The target was the Glabrous enhancer-binding protein-like DBD domain-containing protein of Daucus carota subsp. sativus.

Target sequence: MEVMKSAPIITKVFTQKDEIKLLKSMIRYKSEKSRDATSDLADFTDFVKPLSFPASKTQVGGKIQRLRTKFRNNFKREKHGKKPIGYFNKHQCQLYGLSKKIWATLVQVDSDDEEGVGNDN

Starting antibody Fv, numbered sequentially along each chain: VH: QVQLQQPGAELVMPGASVKLSCKASGYILDLDDIHWVKQRPGEGLEWIGEIFVLVGTTNDNQKFKGKATLTVDKSSSTAYMQLSSLTSEDSAVYYCARESEKNPKIDGMHYWGQGTSVTVSS VL: DIQMTQSPSSLSASLGGKVTITCKASQDVGIYLAWYQHKPGKGPRLLIHYAKYRAPGIPSRFSGSGSGRDYSFSISNLEPVDIATYYCLQNGEDDTFGAGTKLELK

Predicted structure:
């Protein structure tokens, strides 16, 4: 049996421009379809094409999830008086701005952020 | 139809600054990108940079860092490029261009101004 | 950082003929490659975006192809209105124009 040394299985990843296009398309999808991109990820995957590679529905969904997580972390930091991670990075600022348009009204601080220490009127 | 209006010409002195305007018909939108492009006489097109309107961040050609400053005033629907410390090398035609949120399937500078001819002389 | 090598710098071709212009990127730019036409005294015009798709209103005699680092642009059935300078542009993150190709009809 011949043993072949295979290259690492590393698929192409979303470029910075792909990420911007993905988030812009989520905003446009909601405006045009009156529903969130994640409510019909197959349709959204077709809606966002082309990307730098033929991304699958699973790859698009996974990327959306990672971007949302990054947003939630930065949004929580900002609410506690810290700068977002990547504040001085132009791309990260663009992602955060777009993400706020998508998720700022959907990010719930369920019970965990209702700490009233030092509260005044 | 002309979507972006630029002044035809500017005559400026060496060492001065000039602020070039680019007025959009209609509104400049949050998801728009506004680009600036230089062309010296007899030379090719050279990308200066772009401004992402939503957050006001810029991507700049490193050659123009410290030379060009890009801004947008959404209330007047006008993009600006300020050129500082002018020399004869800055004598060129300067175009503004727009990637519009209204054309989401187009990836590129679809709308262009007619250019402003900047002449730096003493 | 990305350099675009556009060839040739000038072309002469006959009416009704076909020309091909190439651009080579210093690194993979994927689909983020556009082609522009520029005539003296006017703003440039977007012809091709996403490497191969015509912008709205662009006649079918204009075409683009390529991927990775190697891209081609062609004009078939040349008309007098096609006298112009043509530029590739990589528009991945920062933008970079090729040096341009001046087209003359003979």
């Amino acid at each position: 049996m011949e043993v072949m040394k295979s290259a690492p299985i590393i698929t192409k990843v979303f470029t910075q421009k792909d990420e911007i296009k993905l988030l812009k398309s989520m905003i446009r999808y909601k405006s045009e379809k009156s529903r969130d991109a994640t409510s019909d990820l197959a349709d959204f995957t077709d809606f966002v094409k082309p990307l730098s590679f033929p991304a699958s529905k699973t790859q698009v969904g996974g990327k959306i999830q990672r971007l949302r997580t990054k947003f939630r972390n930065n949004f929580k930091r900002e609410k506690h008086g810290k700068k977002p991670i990547g504040y001085f990075n132009k791309h990260q600022c663009q992602l955060y701005g777009l993400s706020k348009k998508i998720w700022a009204t959907l990010v719930q601080v369920d019970s965990d952020d209702e700490e009233g220490v030092g509260n005044d009127n | 139809q002309v979507q972006l209006q630029q002044p035809g010409a500017e005559l400026v002195m060496p060492g001065a600054s000039v602020k070039l305007s680019c007025k959009a018909s209609g509104y400049i939108l949050d998801l728009d990108d506004i680009h600036w492009v230089k062309q010296r006489p007899g030379e090719g097109l050279e990308w200066i940079g772009e401004i992402f309107v939503l957050v006001g961040t810029t991507n700049d050609n490193q050659k123009f860092k410290g030379k060009a400053t890009l801004t947008v005033d959404k209330s007047s629907s006008t993009a600006y490029m300020q050129l500082s410390s002018l020399t004869s090398e800055d004598s060129a035609v300067y175009y503004c261009a727009r990637e519009s949120e209204k054309n989401p399937k187009i990836d590129g500078m679809h709308y262009w101004g007619q250019g402003t001819s900047v002449t730096v002389s003493s | 950082d990305i350099q675009m090598t556009q060839s040739p710098s000038s072309l002469s071709a006959s009416l009704g003929g076909k020309v091909t212009i190439t651009c080579k990127a210093s690194q993979d730019v994927g689909i983020y490659l556009a082609w522009y036409q520029h005539k003296p005294g006017k703003g440039p015009r977007l012809l091709i975006h996403y490497a191969k798709y015509r912008a709205p209103g662009i006649p079918s005699r204009f075409s683009g192809s390529g991927s990775g680092r190697d891209y081609s642009f062609s004009i078939s059935n040349l008309e007098p209105v096609d006298i112009a300078t043509y530029y590739c542009l990589q528009n991945g993150e920062d933008d970079t124009f090729g040096a341009g190709t001046k087209l003359e009809l003979k």

All structures and binding changes came from computer modelling of the interface, not from measurement.

## Candidate 1

Heavy-chain L54Y and V55I with light-chain E93D reduced predicted binding relative to the starting design, the first template. In CDR-H2, L54 had rested against target G97, L98 and K101, but tyrosine kept only K101, suggesting a poorer fit for the ring. I55 added target G97 to its Q94 contact, while the shorter light-chain D93 lost target Q16. The template was kept.

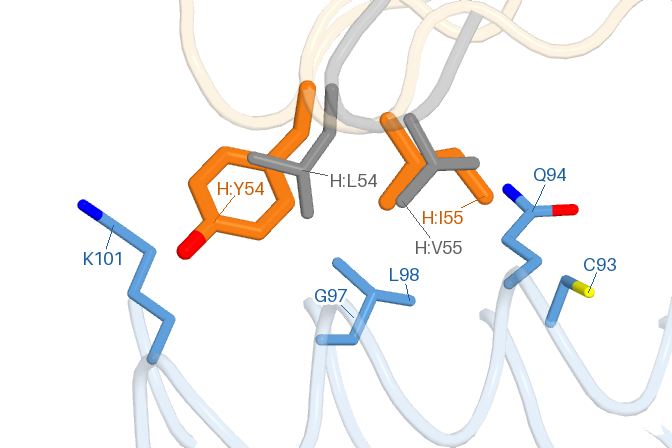
Heavy-chain L54Y and V55I near target Q94, G97, L98 and K101, with old side chains gray, new ones orange and target residues blue. Each close-up shows one of several predicted models, with close polar atoms joined by dashes; the text counts only contacts that most of the models share.

## Candidate 2

With heavy-chain V55F and K105F and light-chain I31V, predicted affinity fell sharply. The complex could not be modelled reliably, so only the old contacts offered clues. Phenylalanine could not reproduce the side-chain hydrogen bond from K105 to the target F47 backbone, and might have crowded target Q94 at position 55. Valine offered less surface than I31 to the target's P50–S52 loop.

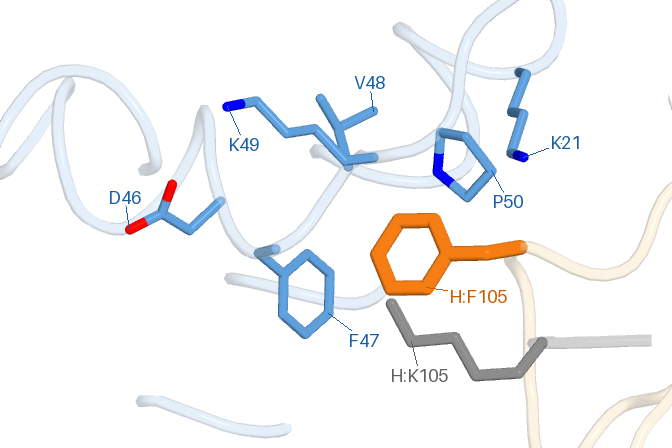
Heavy-chain K105F beside target K21 and D46 through P50.

## Candidate 3

Heavy-chain L31Y and K105W were together predicted to be neutral. In CDR-H1, tyrosine retained leucine's backbone hydrogen bond to target K24 and its I27 contact, and spread onto R28, L98 and K101. Tryptophan gave up the bond to target F47 and only grazed K21, K49 and P50. Gains and losses may have cancelled, and the template stayed.

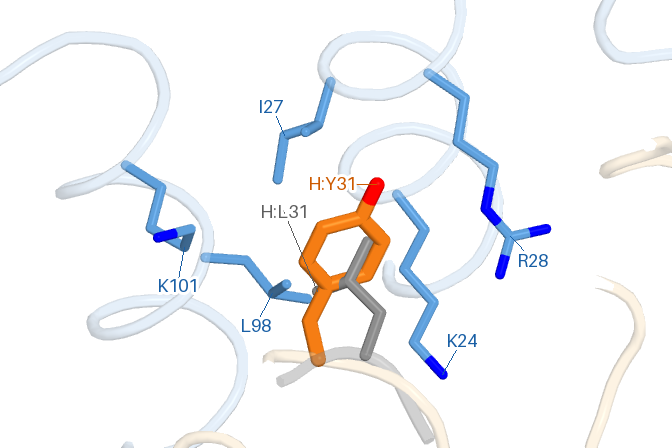
Heavy-chain L31Y among target K24, I27, R28, L98 and K101.

## Candidate 4

Heavy-chain F52L and E101G, combined with light-chain Y53T and E93G, improved predicted binding. The contacts did not readily explain why. L52 kept target Q94 but lost K24 and L98, while nearby V55 gained G97 and L98. Heavy-chain position 101 still only brushed target R28, and neither new light-chain residue held a steady contact. Even the salt bridge from heavy-chain D30 to target K101 disappeared. All four changes entered the template.

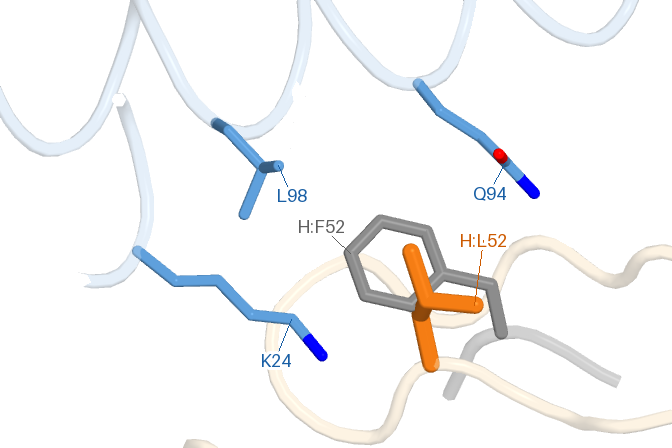
Heavy-chain F52L near target K24, Q94 and L98.

## Candidate 5

Computed binding went down steeply with heavy-chain D33Q and light-chain I31F, N91R and G92K. No dependable binding geometry emerged. Neutral glutamine could not preserve the D33 salt bridge to target K24, and both new positive charges in CDR-L3 replaced residues adjoining target K17, inviting repulsion. Phenylalanine also added bulk where I31 had met the target's P50–S52 loop.

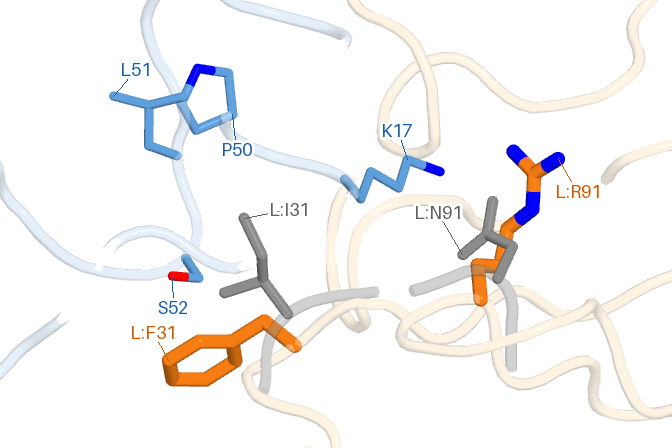
Light-chain I31F and N91R, overlaid on the template's pose, near target K17, P50, L51 and S52.

## Candidate 6

Heavy-chain G101K and D107N with light-chain Y32L were predicted to be strongly deleterious, and the antibody's placement became uncertain. D107, in CDR-H3, had formed a salt bridge with target K17, while Y32, in CDR-L1, had lain against K17 and S52 and hydrogen-bonded to D18. The changes removed both the charge and the hydroxyl, and introduced a lysine near target R28. Any of these could have contributed.

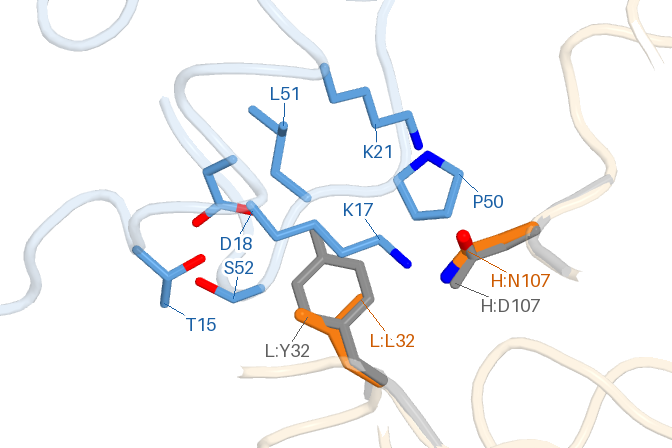
Light-chain Y32L and heavy-chain D107N, overlaid on the template's pose, near target K17, D18 and S52.

## Candidate 7

Predicted affinity fell far below the template's after heavy-chain L54P and N59K and light-chain Y50K. The model found no convincing complex. N59 had hydrogen-bonded to target Q94, and Y50 had bonded to target K21 while contacting P50. Lysines probably suited neither site on this basic surface, and proline may have distorted CDR-H2 where L54 had met target K101.

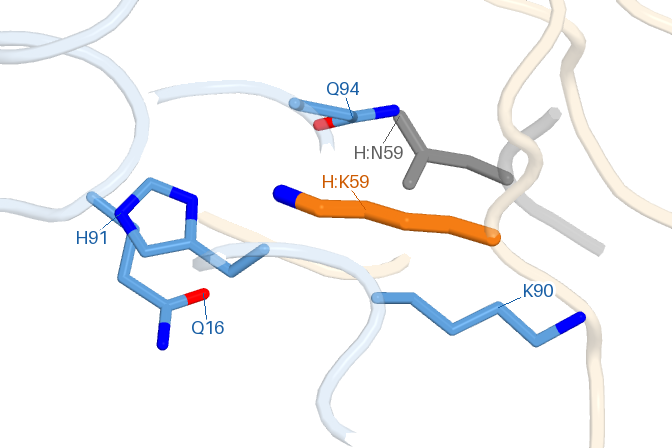
Heavy-chain N59K near target Q16, K90, H91 and Q94.

## Candidate 8

Heavy-chain L31I with light-chain I31V, Y32I and G92P greatly reduced predicted binding, leaving the arrangement of the partners unresolved. Isoleucine at light-chain 32 could not hydrogen-bond to target D18, and valine shortened the neighbouring side chain against the P50–S52 loop. Proline restricted the backbone beside target K17, while heavy-chain I31 altered the shape presented to target K24, I27 and R28. Their separate effects were unknown.

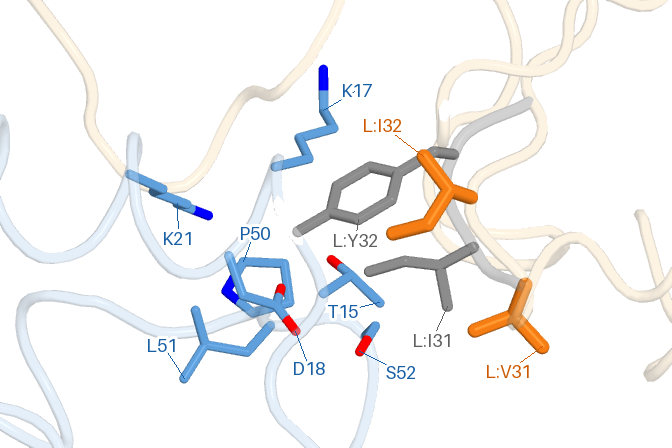
Light-chain Y32I and I31V near target K17, D18, P50, L51 and S52.

## Candidate 9

Pairing heavy-chain D107L with light-chain Y32F sent computed binding sharply down. No trustworthy structure resulted. Phenylalanine preserved the ring but lacked the hydroxyl for target D18, and leucine could not form the salt bridge to target K17. This suggested that hydrophobic surface was no substitute for polar partners at this charged patch, although neither change was tested alone.

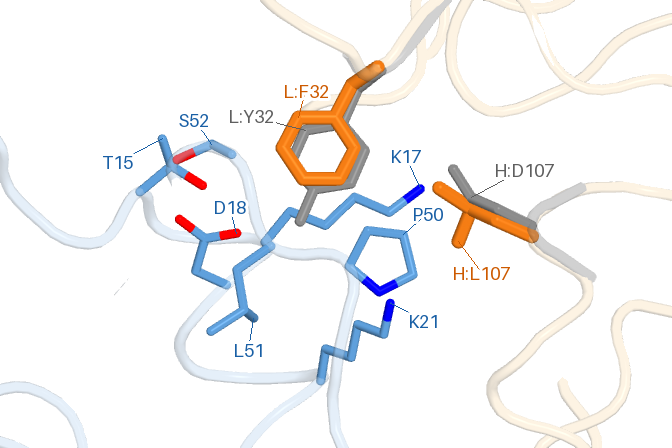
Light-chain Y32F and heavy-chain D107L, overlaid on the template's pose, near target K17, D18 and K21.

## Candidate 10

Heavy-chain L52Q and light-chain Y32E caused a large fall in predicted affinity. Q52 gained a hydrogen bond to target Q94, but heavy-chain N59 lost its own. E32 formed a salt bridge with target K17 while surrendering tyrosine's contacts with D18 and S52, and light-chain I31 slipped off target L51. The new charge pair apparently did not replace the broader fit of tyrosine.

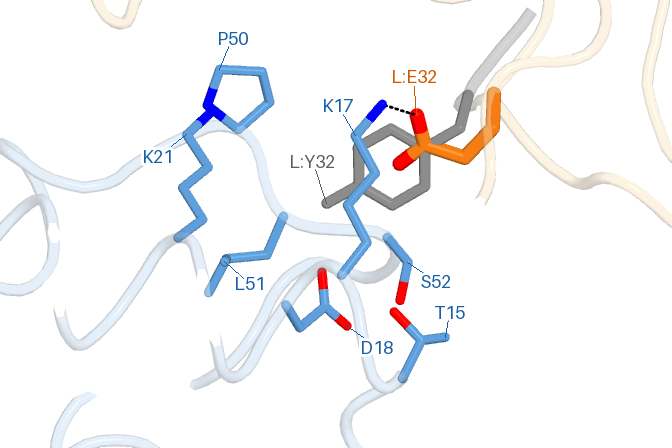
Light-chain Y32E near target K17, D18, L51 and S52.

## Candidate 11

The adjacent heavy-chain changes G56D and T57S were predicted to be beneficial. Serine kept threonine's hydrogen bond to target Q94 and also settled against that residue, perhaps because losing a methyl group allowed a closer approach. D56, like glycine, made no steady contact, though its charge may have complemented the basic surface around target K90. Both changes joined the template.

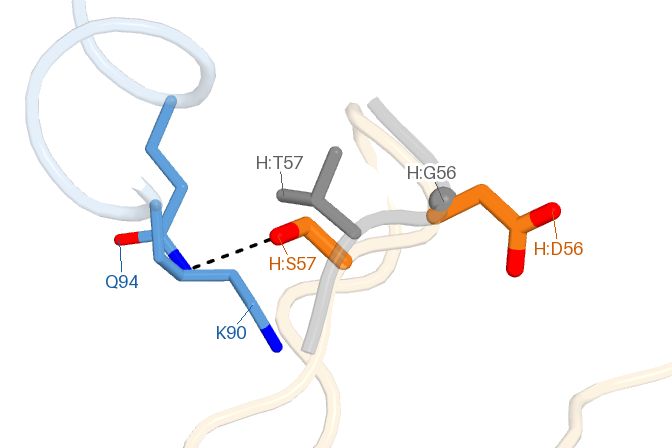
Heavy-chain T57S and G56D near target K90 and Q94.

## Candidate 12

With heavy-chain L31S and T58D and light-chain N91S, predicted binding was much reduced. D58 added a salt bridge to target K90 and S91 a hydrogen bond to target K17, each keeping its backbone bond. Heavy-chain S31, however, lost leucine's contacts with target K24, I27 and R28. Leaving isoleucine and the aliphatic stems of lysine and arginine uncovered plausibly outweighed the polar gains.

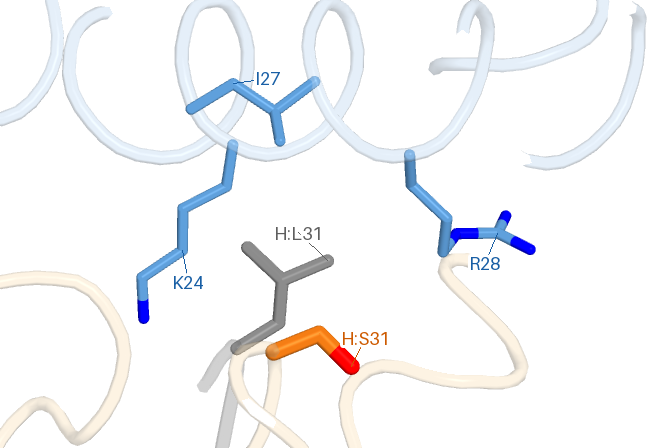
Heavy-chain L31S near target K24, I27 and R28.

## Candidate 13

Heavy-chain D33R and G101P with light-chain Y32K were predicted to be highly deleterious, and the binding mode could not be established. Arginine reversed the charge that had paired with target K24, and lysine replaced tyrosine beside target K17, so both probably met repulsion. Proline may also have disturbed the backbone hydrogen bond that G101 made to target R28 in this template.

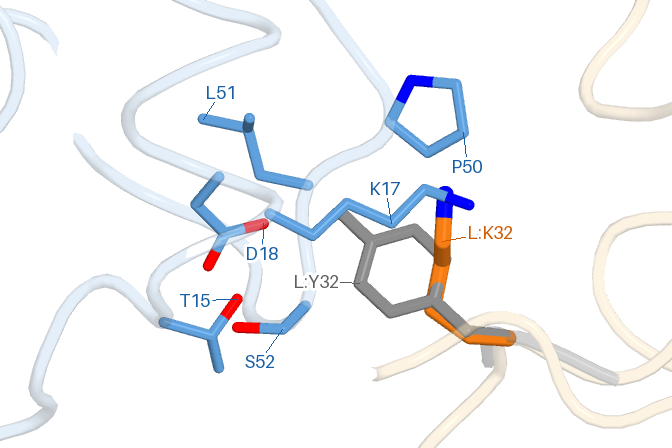
Light-chain Y32K, overlaid on the template's pose, near target K17, D18 and S52.

## Candidate 14

Computed binding went up with heavy-chain L54I and V55I and light-chain D94N. I54 exchanged target L98 for I27 while keeping K101, and I55 covered Q94 as well as G97 and L98. Light-chain position 94 made no steady contact before or after. The branched side chains probably fitted this largely nonpolar patch better. V55I had also appeared in candidate 1, so it did not ensure a gain by itself. All three changes passed into the template.

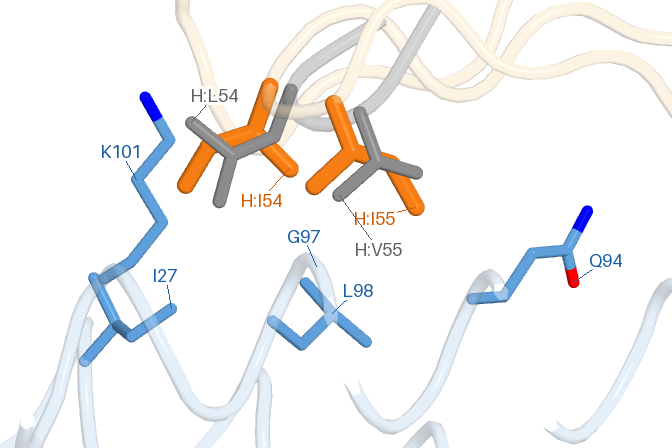
Heavy-chain V55I and L54I against target I27, Q94, G97, L98 and K101.

## Candidate 15

Predicted affinity fell markedly on introducing heavy-chain I55Y and N59S. Tyrosine touched target C93 and G97 but lost Q94 and L98, and the shorter S59 no longer hydrogen-bonded to Q94. Heavy-chain S57 also lost target Q94, and I54 lost target I27. The ring may have displaced CDR-H2, consistent with the outcome of the candidate carrying V55F.

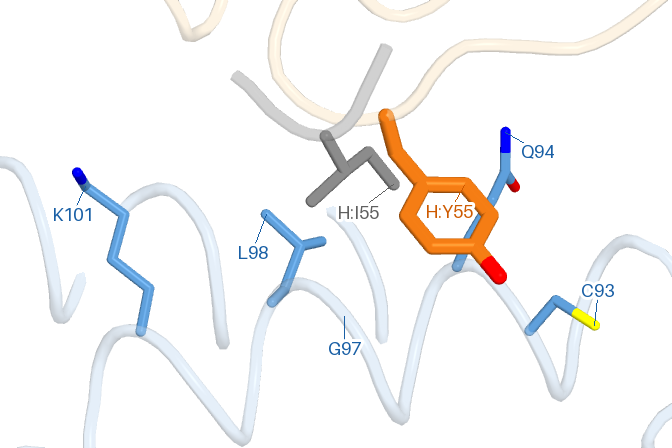
Heavy-chain I55Y near target C93, Q94, G97 and L98.

## Candidate 16

Heavy-chain L52N and I54Y reduced predicted binding. Position 52 was only marginally engaged with either side chain. Tyrosine kept target K101 but lost I27, and heavy-chain S57 and N59 both lost their hydrogen bonds to target Q94. As in candidate 1, Y54 contacted only K101, again suggesting that an aliphatic residue fitted better.

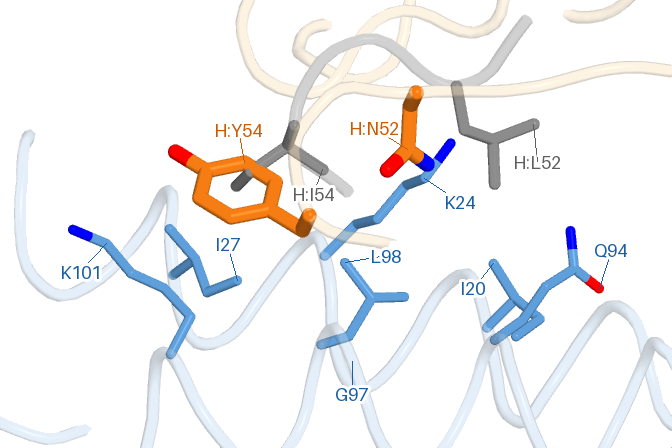
Heavy-chain I54Y and L52N near target K24, I27, Q94 and K101.

## Candidate 17

Computed binding went far down with heavy-chain I55E, K105R and D107W and light-chain Y32L. No credible complex was obtained. Glutamate put a charge where isoleucine had covered target G97 and L98, and arginine altered the group bonded to the target K49 backbone. The other changes again removed the side chains pairing with target K17 and D18, a likely part of the cost.

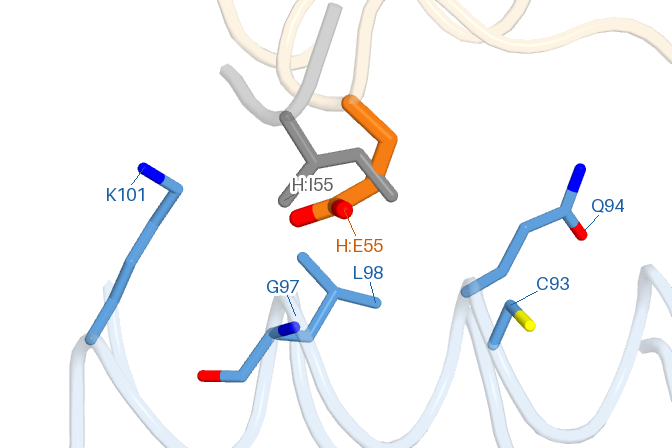
Heavy-chain I55E near target Q94, G97, L98 and K101.

## What the predictions favored

Candidate 14 was the best design overall, with a confidently modelled interface and predicted binding far above that of the start. It carried heavy-chain F52L, L54I, V55I, G56D, T57S and E101G, and light-chain Y53T, E93G and D94N.

Final sequence: VH: QVQLQQPGAELVMPGASVKLSCKASGYILDLDDIHWVKQRPGEGLEWIGEILVIIDSTNDNQKFKGKATLTVDKSSSTAYMQLSSLTSEDSAVYYCARESGKNPKIDGMHYWGQGTSVTVSS VL: DIQMTQSPSSLSASLGGKVTITCKASQDVGIYLAWYQHKPGKGPRLLIHYAKTRAPGIPSRFSGSGSGRDYSFSISNLEPVDIATYYCLQNGGNDTFGAGTKLELK

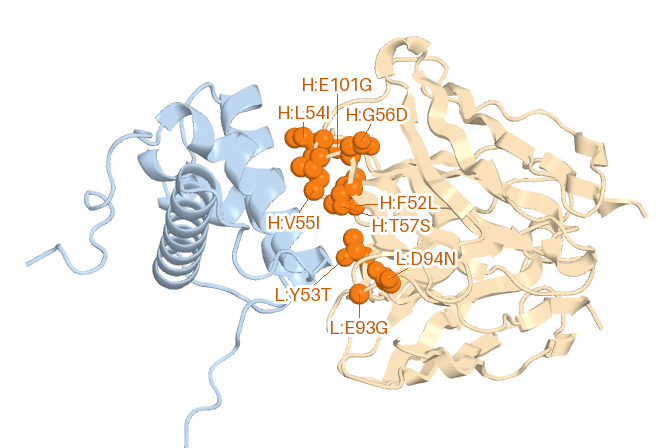
The final complex, with the target pale blue, the antibody pale orange and side chains that differ from the start as orange spheres.

Because changes always came in groups, the preferences at individual positions remained inferences. The predictions favored acidic residues at heavy-chain 33 and 107, opposite target K24 and K17. They also favored tyrosine at light-chain 32, joining a ring against K17 with a hydroxyl for D18. Light-chain I31 and Y50 covered the target around P50, with Y50 also bonding to K21.

On the heavy chain, position 31 called for a sizeable hydrophobic side chain over target K24, I27 and R28. Isoleucines at 54 and 55 suited the patch around target I27, G97, L98 and K101, and small polar residues at 57 and 59 supplied hydrogen bonds to Q94.

The predictions argued against aromatic rings at heavy-chain 54 and 55, new positive charges facing the target's lysines and arginines, and prolines in the contacting loops. They also disfavored giving up an established hydrophobic contact or the light-chain Y32 side chain in exchange for an extra salt bridge.